Side-chain changes in a nanobody modelled against SdhE

The site on the FAD assembly factor SdhE from Caulobacterales poses a problem of mixed chemistry. Its helices and loops place aromatic and small nonpolar residues among arginines and glutamates, so a binder must cover oily surface while accommodating charges of both signs. All structures and outcomes here reflect a prediction model's reading of the interface, and none is a laboratory measurement.

Target sequence: MTIDHDSRLRRLRFRAWHRGFREADLILGPFADNHAQTLTPEQLDRLEALLENPDREIYAWIVGQEATPEAFETDVLAMIRTFRFEAHAVRPIGDGA

Starting nanobody sequence: QVKLEESGGGLVQAGGSLRLSCAASERPSGAVAMAWFRQAPGAEREFVAVILFIGGLAYYADSVKGRFTISRDNAKVTVYLQMNNLKREDTAVYFCAVIALLEDYGLRELEYYWGQGTQVTVSS

Structure prediction before any mutation:
Amino acid sequence: MTIDHDSRLRRLRFRAWHRGFREADLILGPFADNHAQTLTPEQLDRLEALLENPDREIYAWIVGQEATPEAFETDVLAMIRTFRFEAHAVRPIGDGA
Amino acid sequence: QVKLEESGGGLVQAGGSLRLSCAASERPSGAVAMAWFRQAPGAEREFVAVILFIGGLAYYADSVKGRFTISRDNAKVTVYLQMNNLKREDTAVYFCAVIALLEDYGLRELEYYWGQGTQVTVSS
């Protein structure tokens, strides 16, 4: 079913950017902007399910501070983690090197 | 102050294998992961692989999936990178990192502790 694809993506990107927890917004918003339109409908299902959790827990799972429940240890969470660590690799000078 | 020491780099033929090691002198407070990054001449440093302390799950850049395996020693703050089927584009200085979450009940930030790097050169 692809009838509402653009509407689904716009809603998803809005939800990702407007979480009310700054650290999560700075990961989930840019992730959605860069990757949501290439996700399959099943991957969008998994992302939407992840976004229903409290922001602090999602952030703790992404950075590895807390163990991730099995239901959310998905390919999408793996993509978000990879996205997060890749973004840090290109940080400006002054990263202790 | 944590110190990281990489080893295992060198010259290898395309299609060959190398195993990198990285030992940290101590586990910094808030450590959540260890990782490998690389930097080719004239390029920005790029992510290669990360392994989380909790759960032990590993994640890889697309360019190395299926060829590289990151692992760690539970008894020590040590991470390894097994690199198989090496290609010329894998040539770079490889940096180890310990990633820690700064202790704070409010705003949280990741802090990276970097090694000095080890050269990997893949010849044709």
């Amino acid at each position: 079913m692809t009838i509402d694809h653009d509407s689904r993506l716009r809603r998803l990107r809005f939800r990702a950017w407007h979480r009310g927890f700054r650290e999560a917004d700075l990961i989930l918003g840019p992730f959605a902007d860069n990757h949501a339109q290439t996700l399959t409908p099943e991957q969008l299902d998994r992302l939407e399910a992840l976004l229903e959790n409290p922001d602090r827990e999602i952030y703790a799972w992404i950075v590895g501070q807390e163990a991730t429940p099995e239901a959310f240890e998905t390919d999408v969470l793996a993509m978000i983690r990879t996205f997060r660590f890749e973004a840090h690799a290109v940080r400006p000078i002054g990263d202790g090197a | 102050q944590v110190k990281l020491e990489e080893s295992g780099g060198g010259l290898v033929q395309a299609g060959g294998s190398l195993r990198l090691s990285c030992a940290a002198s101590e586990r910094p407070s808030g450590a959540v992961a260890m990782a490998w990054f690389r930097q080719a001449p004239g390029a920005e440093r790029e992510f290669v692989a990360v392994i989380l302390f909790i759960g032990g799950l590993a994640y890889y850049a697309d360019s190395v999936k299926g060829r590289f395996t990151i692992s760690r020693d539970n008894a020590k703050v040590t991470v390894y990178l097994q690199m198989n089927n090496l290609k010329r584009e894998d040539t770079a200085v490889y940096f180890c990192a310990v990633i820690a979450l700064l202790e704070d009940y409010g705003l949280r930030e990741l802090e990276y502790y970097w090694g000095q790097g080890t050269q990997v050169t893949v010849s044709s």

Numbering is sequential along each chain and follows no antibody scheme. Every mutation is in the binder, and each candidate is built from and compared with the reference, the best design so far. At the start, binder F47, V50 and I99 gather around target F85, while CDR2 also reaches the target loop at G64 to A67.

The first candidate carries L101→I in CDR3, where leucine rests against target Y59 and Q65. If we introduce this mutation, the prediction is looser binding. No reliable binding arrangement emerges. Isoleucine branches closer to the backbone, which may fit this spot poorly.

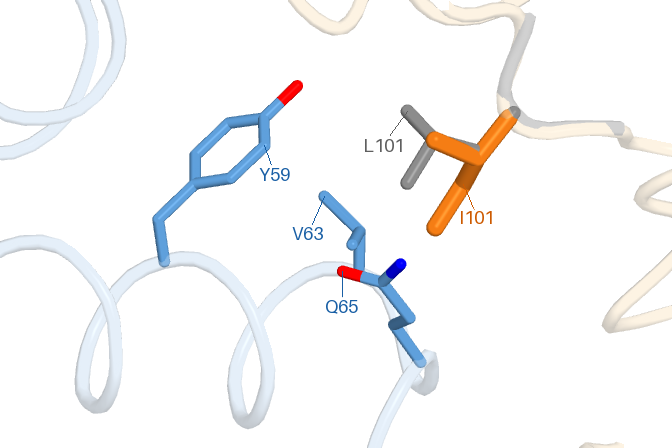
L101→I is overlaid on the reference pose beside target Y59, V63 and Q65, with the old side chain gray, the new one orange and target residues blue. These views use one predicted model apiece and draw its polar contacts as dashes; the discussion ignores those that don't recur across predictions.

The next candidate combines G55→R and L107→R. The CDR2 glycine has no steady partner, and the CDR3 leucine lies against target E23. So edited, the binder is expected to bind more strongly, and it becomes the reference. R55 forms a salt bridge with target E73 and a hydrogen bond to the backbone of target T68, whereas R107 sits near the like charge of target R22. Binder R45 gains a hydrogen bond to the target A89 backbone and I54 picks up target G64, while L57 eases off target E73. R55 looks the likelier contributor, though the pair is not separated.

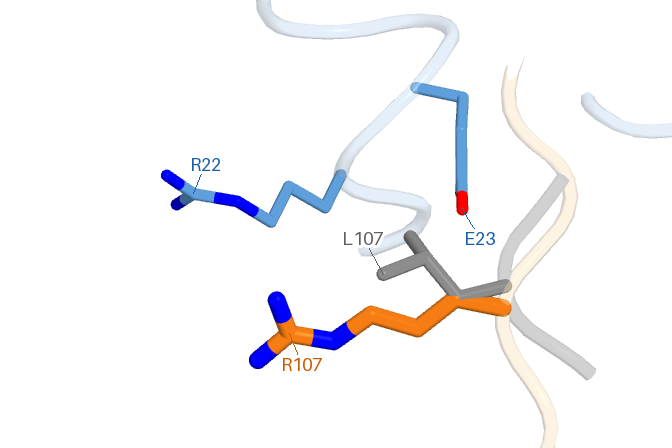
L107→R is shown with target R22 and E23.

L57→Y and Y59→R come together in CDR2. Binder L57 grazes target E73 and R81, while binder Y59 lies against target A78 and R81 and hydrogen-bonds to the latter. With both in place, predicted binding is far worse, and the model cannot place the binder with confidence. Replacing an aromatic ring with a positive charge beside target R81 is a plausible cause, but Y57 may contribute.

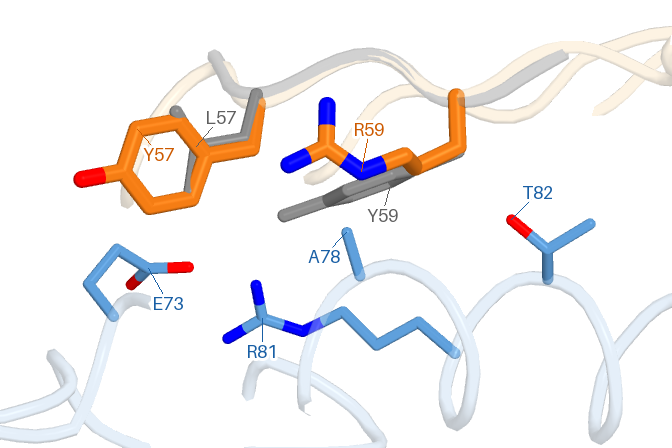
Y59→R and L57→Y are overlaid on the reference pose with target E73, A78, R81 and T82.

I54→R replaces a side chain nestled against target G64, E66 and A67. The mutation greatly weakens predicted binding and leaves no dependable pose. Despite the nearby glutamate, this loop seems to suit compact nonpolar packing better than a long, charged chain.

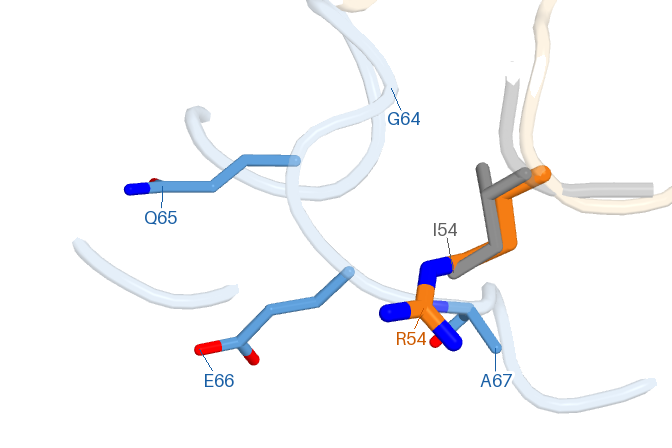
I54→R is shown with target G64, Q65, E66 and A67.

E109→D shortens a CDR3 residue that only brushes target E23 and Y59. With this mutation, we expect steady binding, and the reference is kept. D109 still skims target Y59, binder R108 settles against target E23, and binder Y112 loses its hydrogen bond to target R84. A peripheral acid that keeps its charge probably changes little.

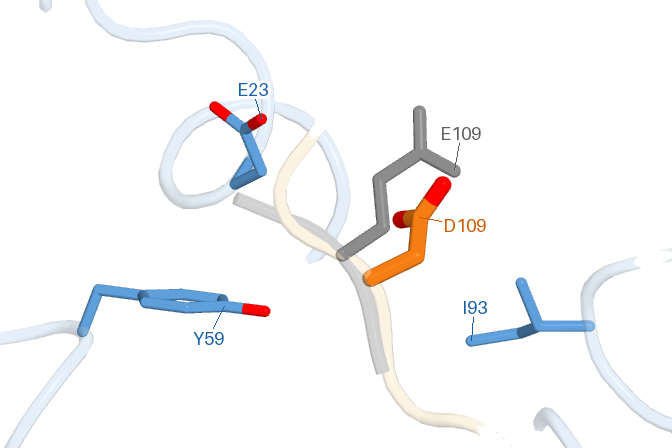
E109→D is shown with target E23, Y59 and I93.

Y59→K is paired with L110→V. The binder's tyrosine engages target A78 and R81, and the leucine lies against target V63 and R84. This candidate is predicted to bind much less strongly, with no trustworthy pose. Lysine may be repelled by target R81 and valine may be too short for its partners, but their shares cannot be told apart.

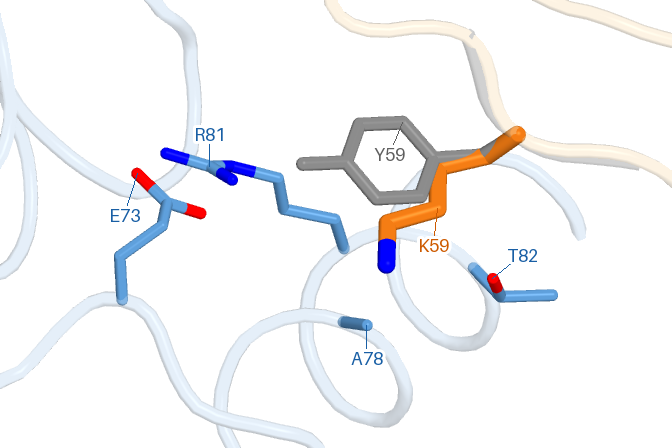
Y59→K is overlaid on the reference pose with target E73, A78, R81 and T82.

L52→N alters a CDR2 leucine seated against target R81 and F85. With asparagine in place, the modelled binder holds the target far less well and finds no settled position. The two side chains are similar in size, so the loss of nonpolar surface beside the phenyl ring is the likely cost.

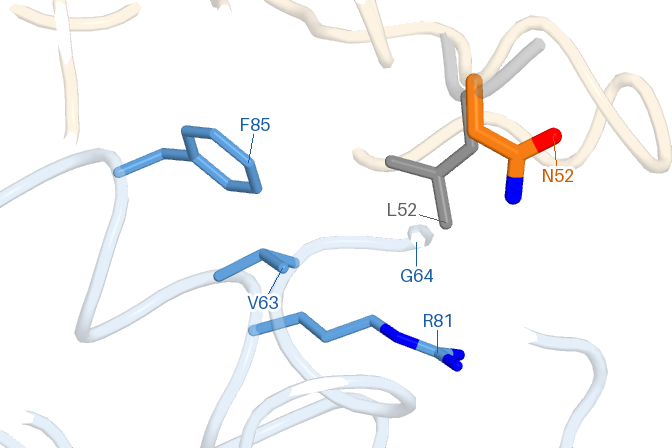
L52→N is overlaid on the reference pose with target V63, G64, R81 and F85.

R55→Y exchanges the arginine that pairs with target E73 and bonds to the target T68 backbone. The mutation weakens predicted binding. Tyrosine leans on target A67 but makes neither polar link, and binder R107 is no longer close to target R22. That binding is expected to suffer even with this repulsion relieved suggests that R55 is useful.

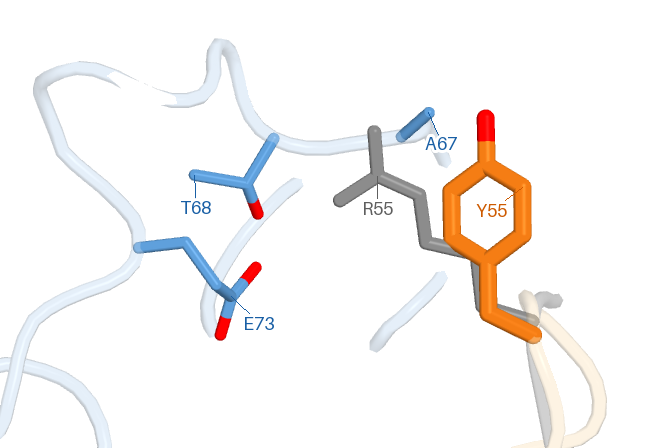
R55→Y is shown with target A67, T68 and E73.

L52→K returns to the leucine against target R81 and F85. If we introduce lysine, the model indicates much looser binding and offers no credible pose. As with asparagine, a polar group probably serves this nonpolar contact badly, and here it also brings a positive charge toward target R81.

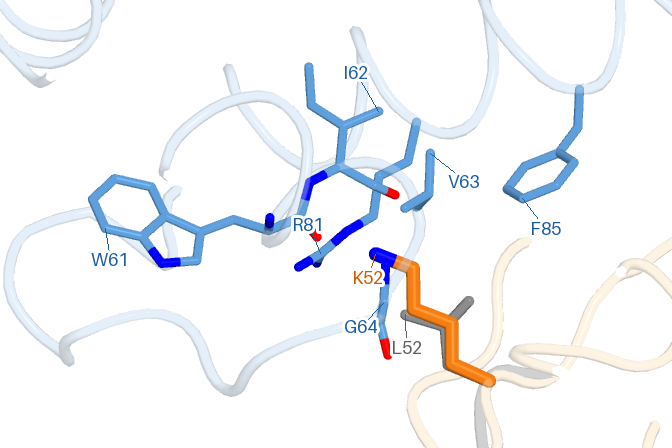
L52→K is overlaid on the reference pose with target W61, I62, V63, G64, R81 and F85.

I54→E and R55→I change neighbours that contact target G64, E66 and A67, and target T68 and E73, respectively. The edited binder is expected to bind far less strongly, and its placement is unresolved. Either mutation could be responsible, since one puts an acid beside target E66 and the other removes the charge that pairs with target E73.

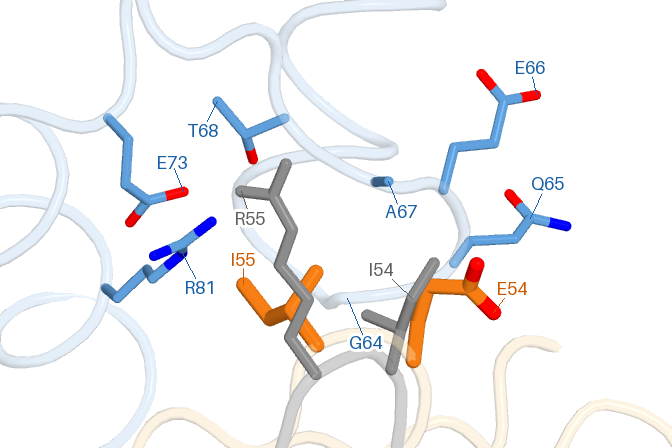
I54→E and R55→I are shown with target G64, Q65, E66, A67, T68, E73 and R81.

L101→R accompanies Y112→F in CDR3. The leucine touches target Y59 and Q65, while the tyrosine hydrogen-bonds to target R84 and rests on target H88. With these in place, computed binding is far worse, and no firm pose results. Arginine may be too long for position 101, and phenylalanine lacks the bonding hydroxyl, but neither effect is isolated.

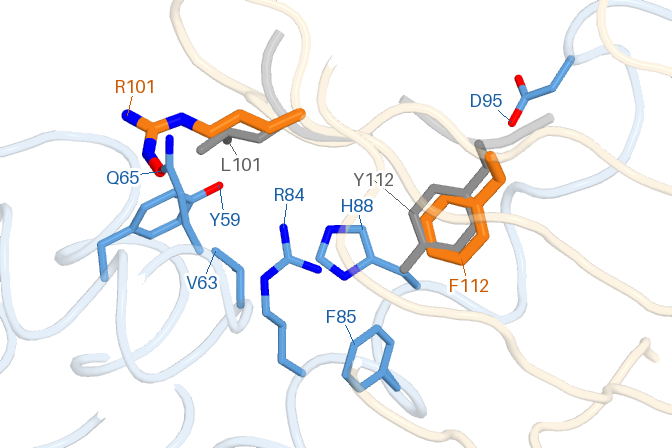
Y112→F and L101→R are shown with target Y59, V63, Q65, R84, F85, H88 and D95.

V50→I and L57→W enlarge a valine that meets target F85 and a leucine lying just within reach of target E73 and R81. The pair sharply weakens predicted binding, leaving the binder's position uncertain. Crowding at either site is a reasonable guess.

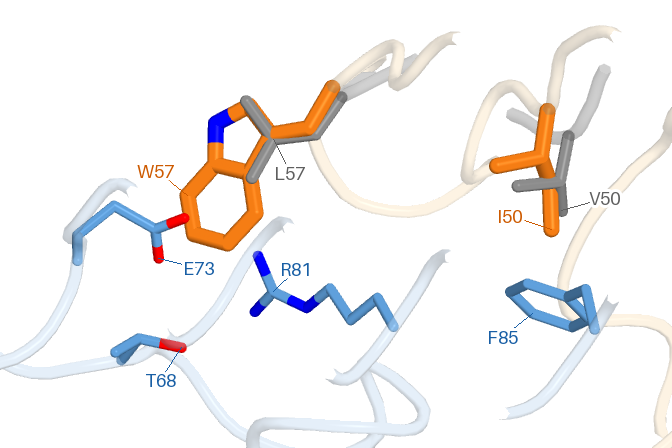
L57→W and V50→I are shown with target T68, E73, R81 and F85.

L57→H is combined with L101→N. The first leucine lies loosely by target E73 and R81, and the second against target Y59 and Q65. Introducing both gives steady predicted binding, so the reference stands. H57 rests on target E73, while N101 hydrogen-bonds to target Y59 and Q65 and touches target V63. Binder R108 now leans on target Y59 but loses its hydrogen bonds to that residue and to target Q65, and binder R45 loses its bond to target A89. Gains and losses may cancel, helped by asparagine's leucine-like shape.

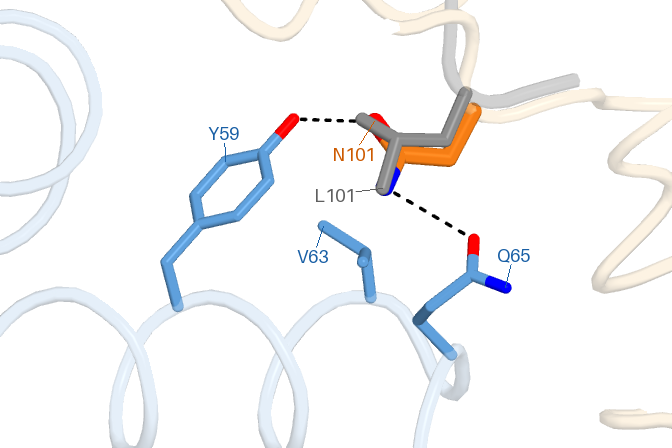
L101→N is shown with target Y59, V63 and Q65.

Y112→S removes the ring that rests on target H88 and whose hydroxyl bonds to target R84. This binder is predicted to bind more strongly and becomes the reference. S112 hydrogen-bonds to target H88, and framework F37 now reaches the same histidine, while binder E44 loses touch with target V90. The smaller side chain may let this end of the helix sit closer to the framework.

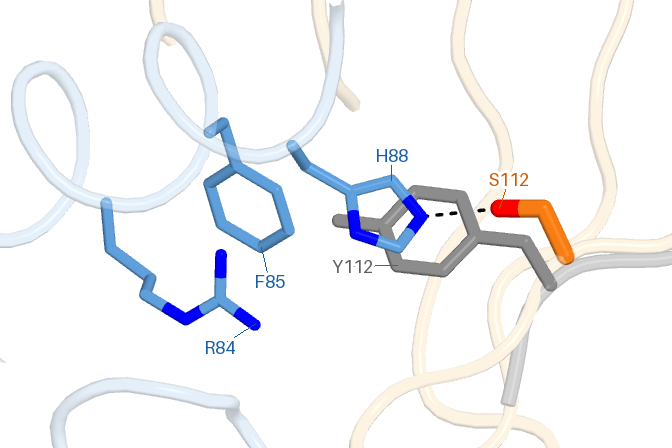
Y112→S is shown with target R84, F85 and H88.

L101→F puts a ring in place of the leucine against target Y59 and Q65. With it in place, the binder is expected to bind far worse. F101 keeps those partners and adds target V63, but binder R108 loses its hydrogen bond to target Q65, and binder R45 loses one to the target R91 backbone. The extra bulk may displace neighbouring interactions, so more contact need not mean a better fit.

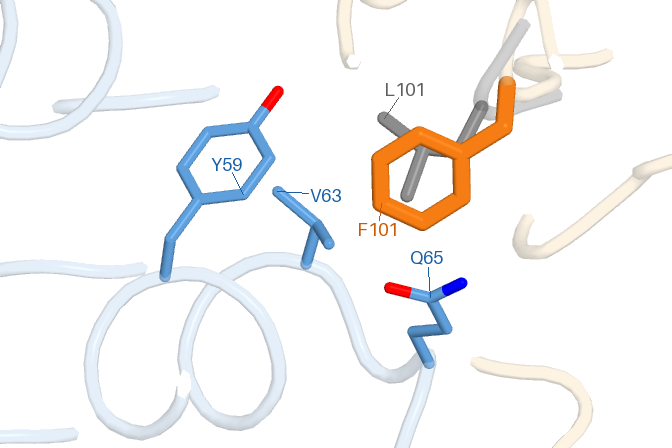
L101→F is shown with target Y59, V63 and Q65.

L52→R and L57→M replace leucines that lie against target R81 and F85, and against target E73, respectively. Together they greatly weaken predicted binding, and no convincing pose remains. The earlier polar replacements at position 52 cast suspicion on arginine, although methionine is not tested alone.

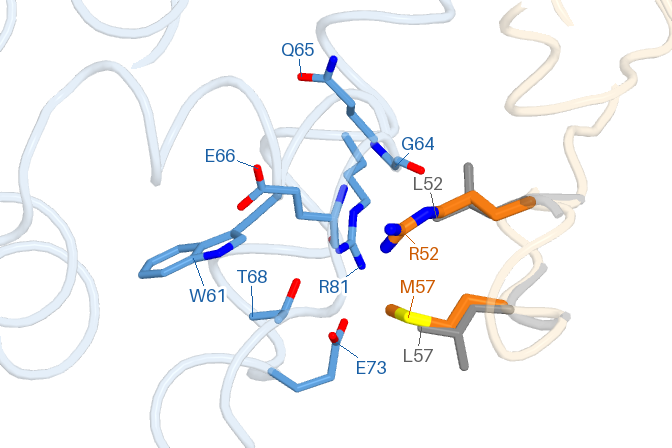
L52→R and L57→M are overlaid on the reference pose with target W61, G64, Q65, E66, T68, E73 and R81.

L52→D and I99→L alter residues that share target F85, with L52 also touching target R81 and I99 target H88. If we introduce both, we expect much looser binding, and the model settles on no pose. Aspartate could in principle pair with target R81, but it gives up nonpolar packing, and the reshaped residue 99 may add to the loss.

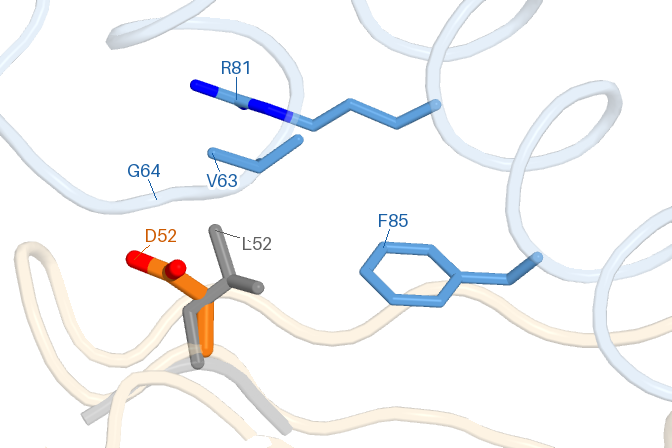
L52→D is overlaid on the reference pose with target V63, G64, R81 and F85.

E109→D and E111→D shorten CDR3 glutamates that lightly touch target Y59, and target H88 and R91, respectively. The edited binder is predicted to bind more strongly and becomes the reference. D109 skims target E23 and D111 target H88, while binder R108 loses backbone hydrogen bonds with target E23 and Y59. These contacts do not explain the gain. E109→D alone makes little difference in an earlier reference, which hints at E111→D or the combination without establishing either.

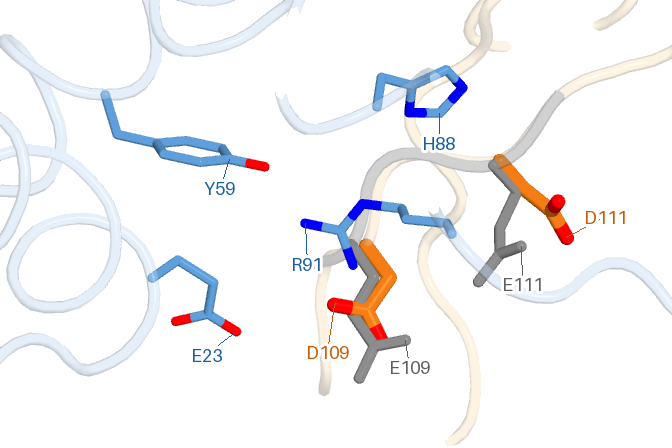
E109→D and E111→D are shown with target E23, Y59, H88 and R91.

This last reference is the best design overall, carrying G55→R, L107→R, E109→D, E111→D and Y112→S. Its predicted binding is far better than that of the start, though confidence in the modelled interface is only moderate.

Final nanobody sequence: QVKLEESGGGLVQAGGSLRLSCAASERPSGAVAMAWFRQAPGAEREFVAVILFIRGLAYYADSVKGRFTISRDNAKVTVYLQMNNLKREDTAVYFCAVIALLEDYGRRDLDSYWGQGTQVTVSS

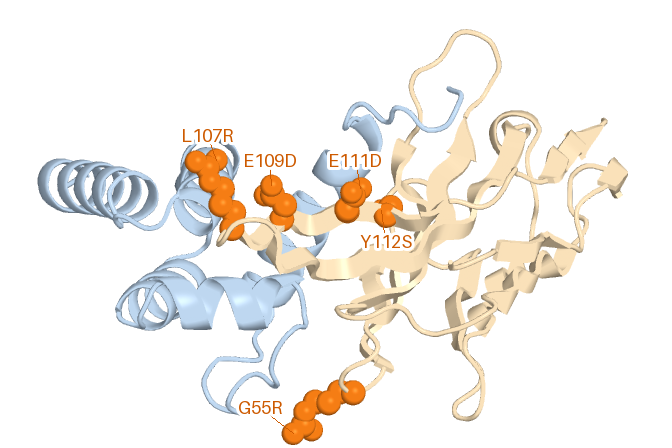
The whole final complex is shown with the target pale blue, the binder pale orange and the side chains that differ from the start as orange spheres.

Against this target, the predictions favor a nonpolar core around target F85, supplied by binder F47, V50, L52 and I99. They favor keeping isoleucine at binder 54 against the target's G64 to A67 loop. Binder Y59 by target R81 and binder L110 by target V63 and R84 also appear worth keeping, although both are changed only in pairs. Binder 101 seems to need a leucine-like shape, with asparagine tolerated in one pairing.

At the edges, the predictions favor serine at binder 112 beside target H88, and aspartates at 109 and 111 taken together. Arginine is preferred to tyrosine at binder 55, although its salt bridge to target E73 is not among the final model's steady contacts. They disfavor polar or charged residues at binder 52, charge at 54, probably positive charge at 59 near target R81, and added bulk or branching near the backbone at 101.